# Side-chain swaps in an antibody Fv against a Chloroflexota monooxygenase

A serine flanked by glycine and proline marks a surface loop of the target, an antibiotic biosynthesis monooxygenase from Chloroflexota. Both chains of the starting antibody Fv form hydrogen bonds to it. All structures and binding effects described here are computed, and none is an experimental measurement.

Target sequence: MPAYGCYVKFTTQPGQRDALVEHLLSAAAFIEKAAGCELYIINTSPTEPESVWVTEVWRSQEEHDASLTIEGAQAAIKQVLPLLAGSPEKIDVLPVGGKGLSLA

Starting Fv: VH: QVQLVQSGAEVKKPGASVKVSCKASGYIFTNDAIHWVRQAPGQRLEWMGWIALKKDKKRYSQKFQDRVTITRDTSTTTAYMELSSLRSEDTAVYYCALTWTDNKPPIFYIWGQGTMVTVSS VL: DIVMTQSPDSLAVSLGERATINCKSSQSILDEYLGGNMLAWYQQKPGQPPNLLIYWESVRASGVPDRFSGSGSGTDFTLTISSLQAEDVAVYYCHQGYSEPYTFGGGTKVEIK

Predicted structure:
């Protein structure tokens, strides 16, 4: 199964890291309903106080892309715009296996 | 609060070069970048390029890349813009502006006071 | 290059009345991941540098009065000043941050009628 993964780095404006984390955790409830999401982890950085990383694994890239158009997800994403310093950086990966994944 | 203080006005002859400085005071974050934007009299603002303050990363507008050099001094948190082979149409106010990130979109949330460069014979 | 076209070139509005400034981008400036437009508005008073008013199409910058608002649909964007004040006399520029070269509109001069 051609799984899709990404590492997404958000950079916030000064002092907005915890607010972004709060919004992303709220958005995770919509992601729980999204078809194909296997992993969605929100991380803070131990060295960069304005950085928030999201670790994602999806059954396919198509399912990940479809999740971005879900109405509740779009509304949640727009709520984070005031907190951001710029567009997030995204690194695409192809998960091949490991603990925590149920690959067939 | 970060402030950007630019060097003083310059009068130059055609063919000369000018180097404008932009000193950032206050705390500078890893991703902060300085952009250079100029405005000729009565004209719109025109983007020239940018440099990251703490990374080895910069980009130039294609229009200016043959004549502009953007540098920085990390020890003084100062950015520089040098424009060579000056022409009368380079007469403008040159601004530096600070962004929170070296990624798009550049959000120019702090501007320097501007440096008038006049090119005349 | 993305062309930013503003209208009108100048606008005269009575104190306390609404001012509306339009900006059109020659192509989409939408961030595909976030679903947000990379459009900003700057205010410039005579002899002063520009000052950030709005970014991400509609997000008001810190310290900017709530009479300033931004909106848009597709490639058409609007800056609205709901009740014009004397200190709002300035030239207003839209700006796209989507792709280099980052470009500004031609400006709209707002005056008191």
């Amino acid at each position: 199964m051609p799984a899709y993964g990404c590492y997404v780095k958000f950079t916030t404006q000064p002092g907005q890291r915890d607010a972004l984390v709060e919004h992303l955790l709220s958005a995770a409830a919509f992601i729980e309903k999204a078809a194909g999401c296997e992993l969605y982890i929100i991380n803070t950085s131990p060295t960069e106080p304005e950085s928030v990383w999201v670790t994602e694994v999806w059954r396919s890239q198509e399912e990940h892309d479809a999740s971005l158009t879900i109405e509740g997800a779009q509304a949640a994403i727009k709520q984070v715009l005031p907190l951001l310093a710029g567009s997030p950086e995204k690194i695409d990966v192809l998960p091949v296996g490991g603990k925590g994944l149920s690959l067939a | 609060q970060v402030q950007l203080v630019q060097s003083g006005a310059e009068v130059k002859k055609p063919g000369a070069s000018v180097k404008v400085s932009c000193k950032a005071s206050g705390y500078i974050f890893t991703n902060d970048a300085i952009h250079w934007v100029r405005q000729a009299p009565g004209q719109r603002l025109e983007w020239m390029g940018w440099i990251a303050l703490k990374k080895d990363k910069k980009r130039y507008s294609q229009k200016f890349q043959d004549r502009v050099t953007i540098t920085r001094d990390t020890s003084t948190t100062t950015a520089y813009m040098e424009l060579s082979s000056l022409r009368s149409e380079d007469t403008a106010v040159y601004y530096c502006a600070l962004t929170w990130t070296d990624n798009k979109p550049p959000i120019f949330y702090i501007w320097g006071q501007g440096t008038m460069v006049t090119v005349s014979s | 290059d993305i062309v930013m076209t503003q209208s009108p070139d100048s606008l005269a509005v009575s104190l306390g009345e609404r001012a509306t400034i339009n900006c059109k981008s020659s192509q989409s400036i939408l961030d595909e991941y976030l679903g947000g437009n990379m459009l900003a508005w700057y205010q410039q008073k005579p002899g002063q540098p520009p000052n950030l008013l709005i970014y991400w199409e509609s997000v008001r910058a810190s310290g900017v009065p709530d009479r300033f608002s931004g909106s848009g649909s597709g490639t058409d964007f609007t800056l609205t000043i709901s009740s014009l004040q004397a200190e709002d006399v300035a030239v207003y520029y839209c700006h796209q941050g989507y792709s280099e070269p980052y470009t500004f509109g031609g400006g709209t001069k707002v005056e008191i009628k």

Numbering is sequential along each chain and follows no antibody scheme. In the starting model, CDR-H3 runs along target Ala85, Gly86 and Ser87, while CDR-L1 meets a nonpolar patch that includes target Val8, Ile77, Leu81 and Pro88. Each mutant is compared with the parent sequence, the best design up to that point.

## Mutant 1

Heavy-chain Phe29Leu + Pro105Leu, with light-chain Leu34Val, is predicted to weaken binding severely, and the parent sequence is kept. In the parent, heavy-chain Phe29 rests against target Pro14 and Glu50, heavy-chain Pro105 against target Gly86, and light-chain Leu34 against target Ile77, Leu81, Leu84 and Pro88. The mutant cannot be placed reliably, so its contacts are unknown. Valine may be too short for the nonpolar patch, but any of the swaps could be responsible.

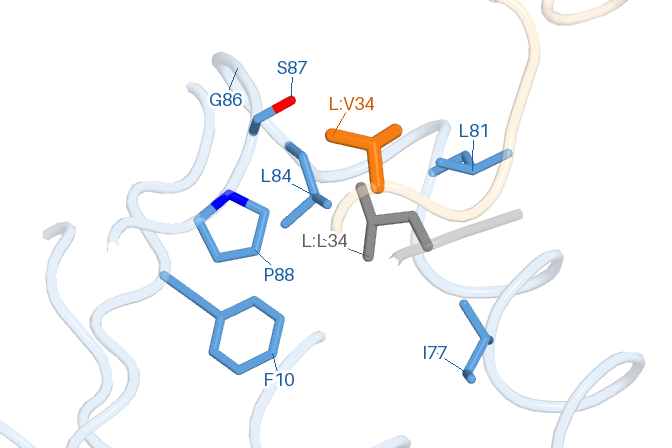
Light-chain Leu34Val, overlaid on the parent's pose near target Ile77, Leu81 and Pro88, with the old side chain gray, the new one orange and target residues blue. Dashes in these pictures mark polar contacts in a single prediction; some don't hold up in repeat predictions, and the text doesn't count them.

## Mutant 2

Heavy-chain Asn103Gly + Tyr109Phe, with light-chain Asp31Glu, ranks higher and becomes the parent sequence. In CDR-H3, Gly103 gives up a hydrogen bond to the backbone of target Ser87, while Phe109 meets target Gln13, which the tyrosine did not steadily reach. The longer light-chain Glu31 keeps its hydrogen bond to target Ser87 and also lies against that residue. Added packing may outweigh the lost bond, although no swap is isolated.

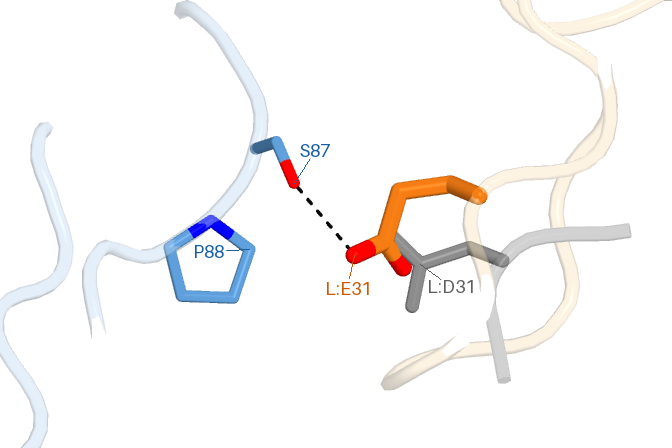
Light-chain Asp31Glu beside target Ser87 and Pro88.

## Mutant 3

Heavy-chain Asp32Tyr + Trp100Tyr + Lys104Pro is expected to enhance affinity, and all three swaps carry forward. Tyr32 grazes target Pro14, where aspartate had no steady contact, and Tyr100 covers target Gln13 and Pro14 as tryptophan did. Pro104 retains the backbone pairing with target Ser87 and adds a further backbone hydrogen bond to it. Proline may stiffen CDR-H3 in a suitable shape. Heavy-chain Lys55 also loses its like-charge approach to target Lys9, so the source of the gain is uncertain.

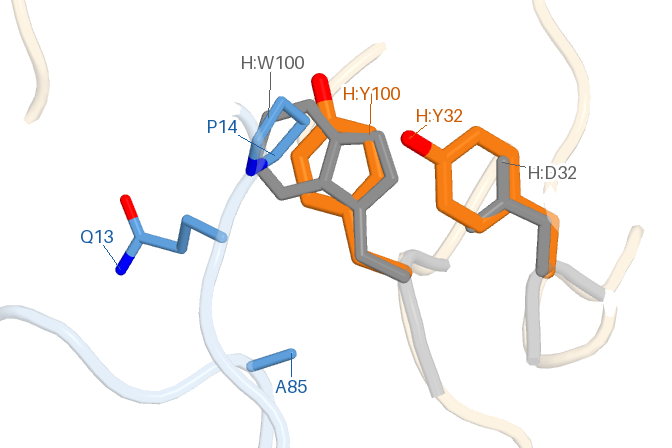
Heavy-chain Trp100Tyr + Asp32Tyr near target Gln13, Pro14 and Ala85.

## Mutant 4

Heavy-chain Pro105Gly alone is predicted to strengthen binding, giving a new parent sequence. Proline sat against target Gly86, whereas glycine only skims target Ala85, Gly86 and Ser87. Elsewhere, heavy-chain Asn31 gains a hydrogen bond to target Ser51, and heavy-chain Lys55 forms a salt bridge with target Glu48, though it again approaches target Lys9. A flexible residue after the rigid heavy-chain Pro104 may let the heavy chain settle more favorably.

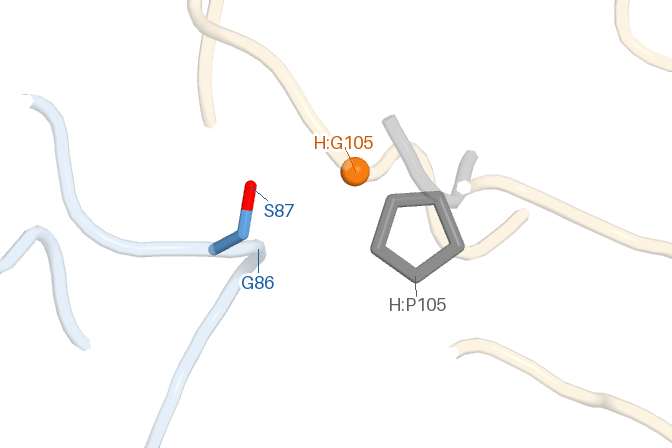
Heavy-chain Pro105Gly next to target Gly86 and Ser87.

## Mutant 5

Heavy-chain Gly103Asp + Gly105Ala, with light-chain Tyr33Leu, ranks far lower and is dropped. Light-chain Tyr33 spans target Val8, Phe10, His64, Pro88 and Lys90 and hydrogen-bonds to target Glu56; leucine keeps only target Val8 and Pro88. Heavy-chain Asp103 brings a negative charge up to target Glu89. Heavy-chain Ala105 fits against target Gly86 and Ser87, but neighboring Pro104 loses its hydrogen bonds to that serine. Lost aromatic coverage, repulsion and a disturbed backbone could all contribute.

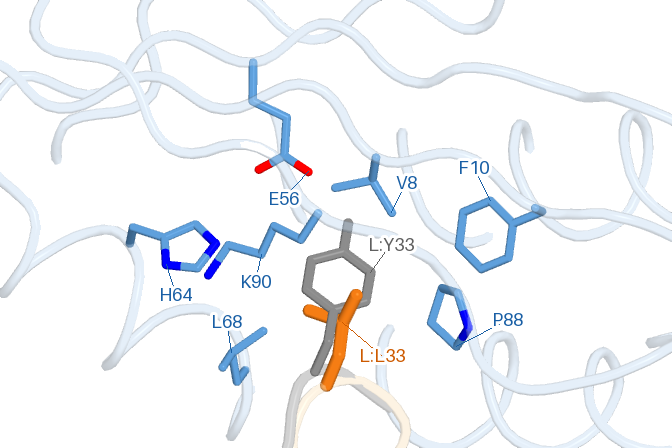
Light-chain Tyr33Leu among target Val8, Phe10, Glu56, His64, Pro88 and Lys90.

## Mutant 6

Heavy-chain Tyr32Ser, with light-chain Tyr55Phe + Val59Asn, leaves predicted affinity about the same, so the parent sequence stands. Heavy-chain Ser32 loses the faint contact with target Pro14. Light-chain Phe55, a framework residue, lacks the hydroxyl that bonded to target Gln13 and the backbone of target Pro82. It still touches that proline, as does light-chain Asn59 in place of valine. The lost bonds appear to contribute little.

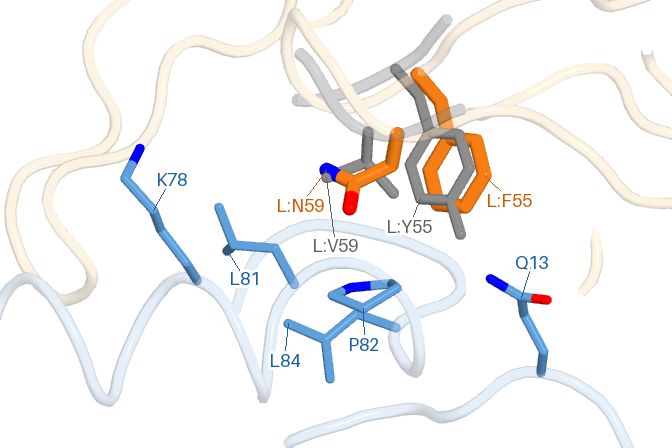
Light-chain Tyr55Phe + Val59Asn around target Gln13 and Pro82.

## Mutant 7

Heavy-chain Ile107Val ranks level with the parent sequence and is not adopted. Isoleucine only brushes target Leu84, Ala85 and Gly86, and the shorter valine brushes target Ala85 alone. This CDR-H3 side chain probably has little packing to lose.

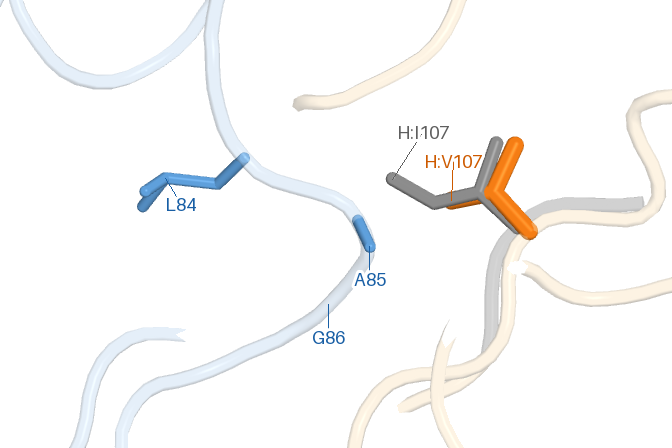
Heavy-chain Ile107Val near target Leu84, Ala85 and Gly86.

## Mutant 8

With light-chain Tyr55Arg, predicted binding hardly changes, and tyrosine stays. Arginine loses the hydrogen bond to target Gln13 but still lies against target Pro82 and bonds to its backbone. An aromatic ring seems unnecessary here.

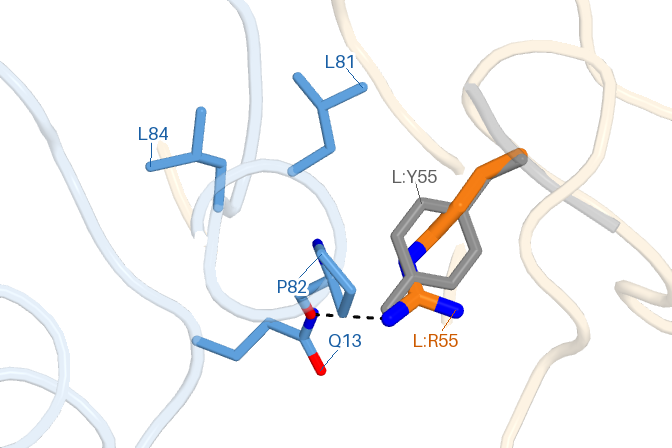
Light-chain Tyr55Arg beside target Gln13 and Pro82.

## Mutant 9

Heavy-chain Thr101Asn is expected to leave affinity much as it is and is not carried forward. Asparagine preserves threonine's contacts with target Thr11 and Ala85 and adds a hydrogen bond to target Thr11. Heavy-chain Asn31 also gains one to target Glu48. These bonds may only repay the cost of removing water from the polar groups.

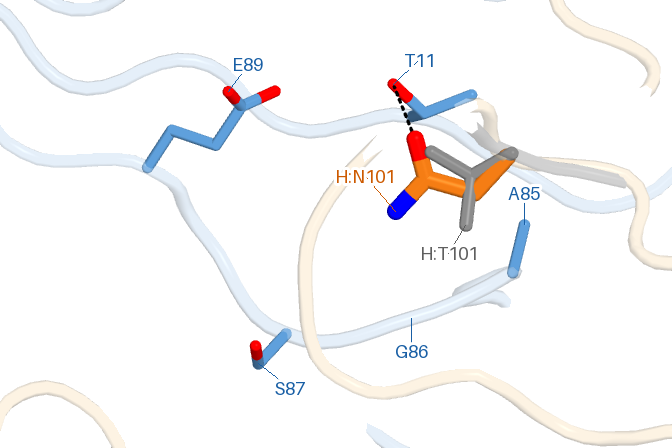
Heavy-chain Thr101Asn near target Thr11 and Ala85.

## Mutant 10

Heavy-chain Ile107Leu makes no clear difference to the ranking, and the parent sequence remains. Leucine keeps the glancing contacts with target Leu84 and Ala85 and loses that with target Gly86. As with valine, reshaping this peripheral aliphatic side chain seems to matter little.

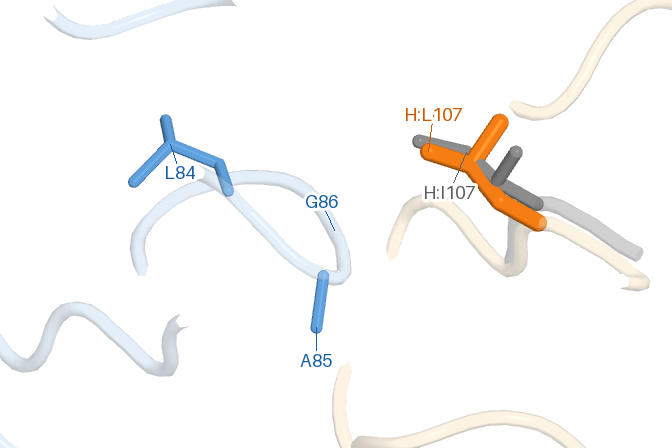
Heavy-chain Ile107Leu alongside target Leu84, Ala85 and Gly86.

## Mutant 11

Heavy-chain Asn31Arg, with light-chain Glu32Thr + Tyr55Ser, ranks about equal to the parent sequence and is set aside. Heavy-chain Arg31 exchanges the hydrogen bond to target Ser51 for one to target Thr11, contacts target Glu48 and forms a salt bridge with target Glu89, but it also nears the positive target Lys9. Light-chain Thr32 loses a marginal contact with target Leu68, and light-chain Ser55 no longer holds target Gln13 or Pro82. Gains and losses may cancel, or each may be small.

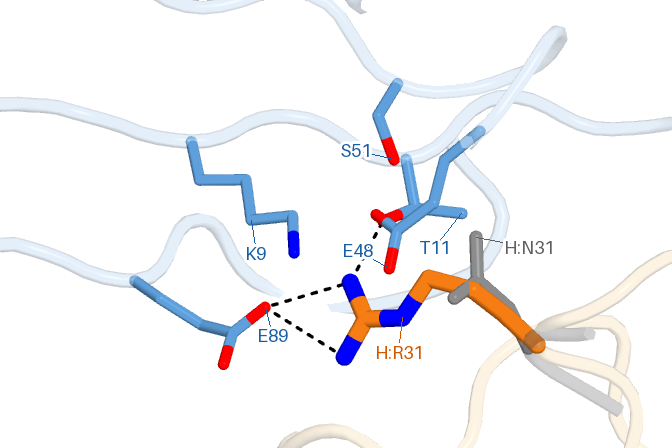
Heavy-chain Asn31Arg among target Lys9, Thr11, Glu48, Ser51 and Glu89.

## Mutant 12

Heavy-chain Tyr100Ile + Pro104Gly + Gly105Ser is expected to reduce affinity sharply and is discarded. Ile100 keeps target Pro14 but trades target Gln13 for Ala85. Gly104 loses proline's backbone hydrogen bonds to target Ser87 and only grazes target Glu89, which heavy-chain Asp102 now approaches with like charge. Ser105 forms its own hydrogen bonds to target Ser87, apparently without compensating. The pattern suggests that the shape of CDR-H3 matters more than simply bonding to the serine.

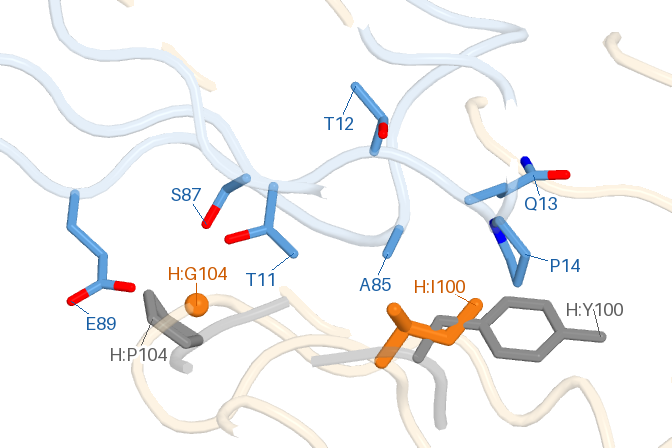
Heavy-chain Tyr100Ile + Pro104Gly near target Gln13, Pro14, Ala85, Ser87 and Glu89.

## Mutant 13

Heavy-chain Gly105Ser + Phe109Tyr, with light-chain Tyr33Leu, is predicted to weaken binding, so the parent sequence is retained. Heavy-chain Ser105 hydrogen-bonds to target Ser87 while heavy-chain Pro104 ceases to, echoing the loss seen with alanine in mutant 5. Heavy-chain Tyr109 adds bonds to target Gln13 and the backbone of target Leu84. Light-chain Leu33 touches only target Leu68 and Pro88, forfeiting most of tyrosine's coverage and the bond to target Glu56. The losses plausibly outweigh the new polar contacts.

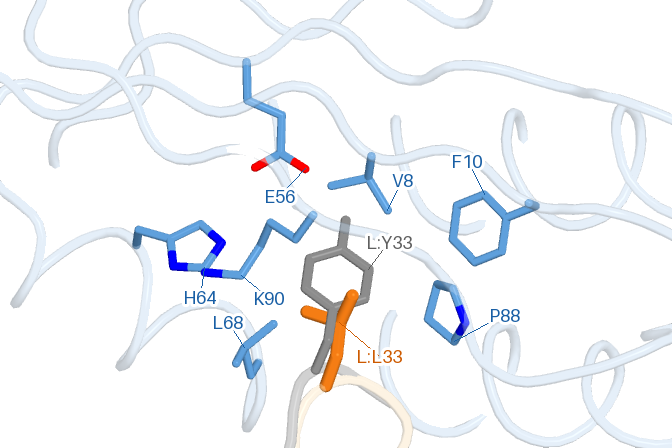
Light-chain Tyr33Leu with target Val8, Phe10, Glu56, Leu68 and Pro88.

## Mutant 14

Heavy-chain Gly103Glu, with light-chain Tyr33Trp + Leu34Ser, ranks lower and is not kept. Heavy-chain Glu103 crowds target Glu89 with like charge, as aspartate did. Light-chain Trp33 contacts target Phe10, Ile77, Val80 and Pro88 but lacks the bond to target Glu56. Light-chain Leu34 covered target Phe10, Ile77, Leu81 and Pro88, whereas the small, polar serine scarcely reaches Ile77 and Leu81. Both the repulsion and the altered nonpolar packing are likely costs.

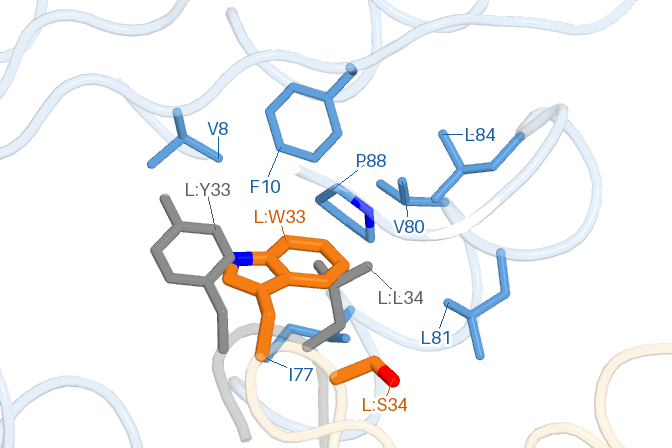
Light-chain Tyr33Trp + Leu34Ser against target Phe10, Ile77, Val80, Leu81 and Pro88.

## Mutant 15

Light-chain Tyr55Gln has no evident effect on predicted affinity, and the parent sequence is unchanged. Glutamine keeps the hydrogen bond to target Gln13 and lets go of target Pro82, the reverse of arginine. Neither interaction appears essential by itself.

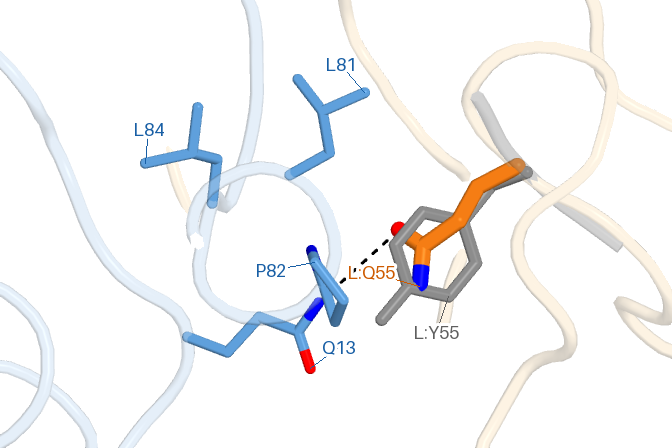
Light-chain Tyr55Gln near target Gln13 and Pro82.

## Mutant 16

Heavy-chain Phe29Val ranks alongside the parent sequence and does not replace it. The CDR-H1 phenylalanine lies against target Pro49 and Glu50, while valine just reaches Pro49. The ring's contact with this target loop seems to add little.

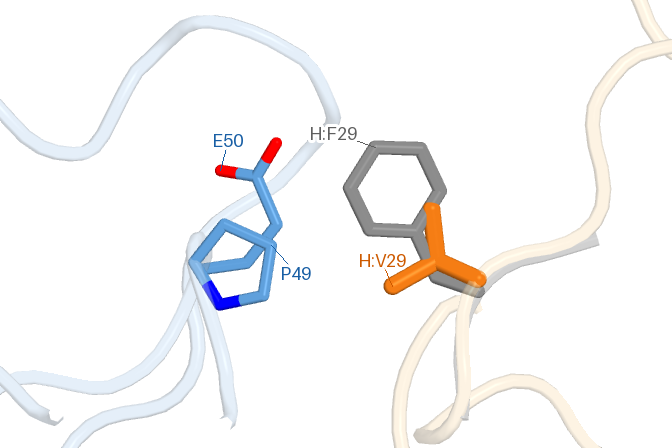
Heavy-chain Phe29Val beside target Pro49 and Glu50.

## Mutant 17

For heavy-chain Asn31Thr, modelled affinity is essentially unchanged, and asparagine is retained. Threonine keeps the contact with target Thr11, drops the hydrogen bond to target Ser51 and touches target Glu48. That bond, which appeared in mutant 4, is therefore unlikely to explain the earlier gain alone.

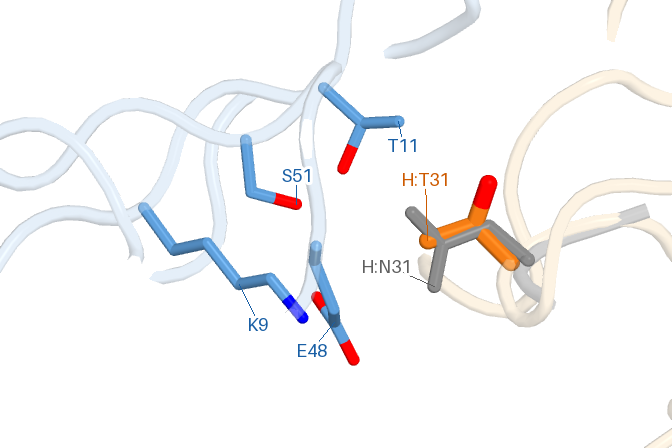
Heavy-chain Asn31Thr near target Thr11, Glu48 and Ser51.

## Mutant 18

Heavy-chain Pro104Lys + Phe109Tyr, with light-chain Glu31Asp, is expected to reduce affinity and is not adopted. Each swap restores a starting residue. Heavy-chain Lys104 keeps the backbone pairing with target Ser87 but loses the additional bond and the contact with target Glu89, which heavy-chain Asp102 approaches. Heavy-chain Tyr109 again bonds to target Gln13 and the Leu84 backbone. Light-chain Asp31 trades contact with target Pro88 for a hydrogen bond to target Ser87, and light-chain Leu34 slips off target Phe10. Poorer packing or a looser CDR-H3 may be responsible.

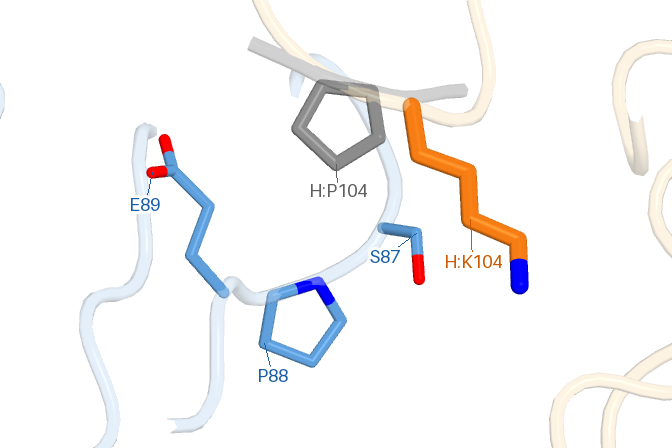
Heavy-chain Pro104Lys next to target Ser87, Pro88 and Glu89.

## The best design and what the predictions favor

Mutant 4 is the best design overall, ranking far above the start with a confidently modelled interface. It carries heavy-chain Asp32Tyr + Trp100Tyr + Asn103Gly + Lys104Pro + Pro105Gly + Tyr109Phe and light-chain Asp31Glu.

Final Fv: VH: QVQLVQSGAEVKKPGASVKVSCKASGYIFTNYAIHWVRQAPGQRLEWMGWIALKKDKKRYSQKFQDRVTITRDTSTTTAYMELSSLRSEDTAVYYCALTYTDGPGPIFFIWGQGTMVTVSS VL: DIVMTQSPDSLAVSLGERATINCKSSQSILEEYLGGNMLAWYQQKPGQPPNLLIYWESVRASGVPDRFSGSGSGTDFTLTISSLQAEDVAVYYCHQGYSEPYTFGGGTKVEIK

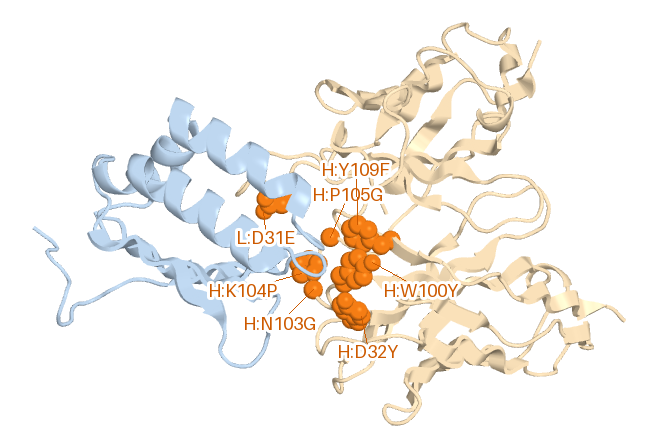
The whole final complex, with the target pale blue, the binder pale orange and side chains that differ from the start shown as orange spheres.

The predictions favor a CDR-H3 whose backbone pairs with target Ser87, using glycine, proline and glycine at heavy-chain positions 103 to 105. Only the advantage of Gly105 over proline is shown in isolation. Aromatic heavy-chain Tyr100 and Phe109 cover target Gln13, with Tyr100 extending to target Pro14. In the light chain, Tyr33 supplies a broad ring and a hydroxyl for target Glu56, and Leu34 supplies nonpolar bulk for target Phe10, Ile77, Leu81 and Pro88.

Heavy-chain positions 29, 31, 101 and 107 and light-chain position 55 tolerate the single swaps tried, and extra hydrogen bonds do not reliably raise the ranking. The changes to avoid, inferred from mutants with several swaps, are an acidic heavy-chain residue 103 beside target Glu89, replacement of heavy-chain Pro104 or Gly105, loss of light-chain Tyr33, and a smaller side chain in place of light-chain Leu34.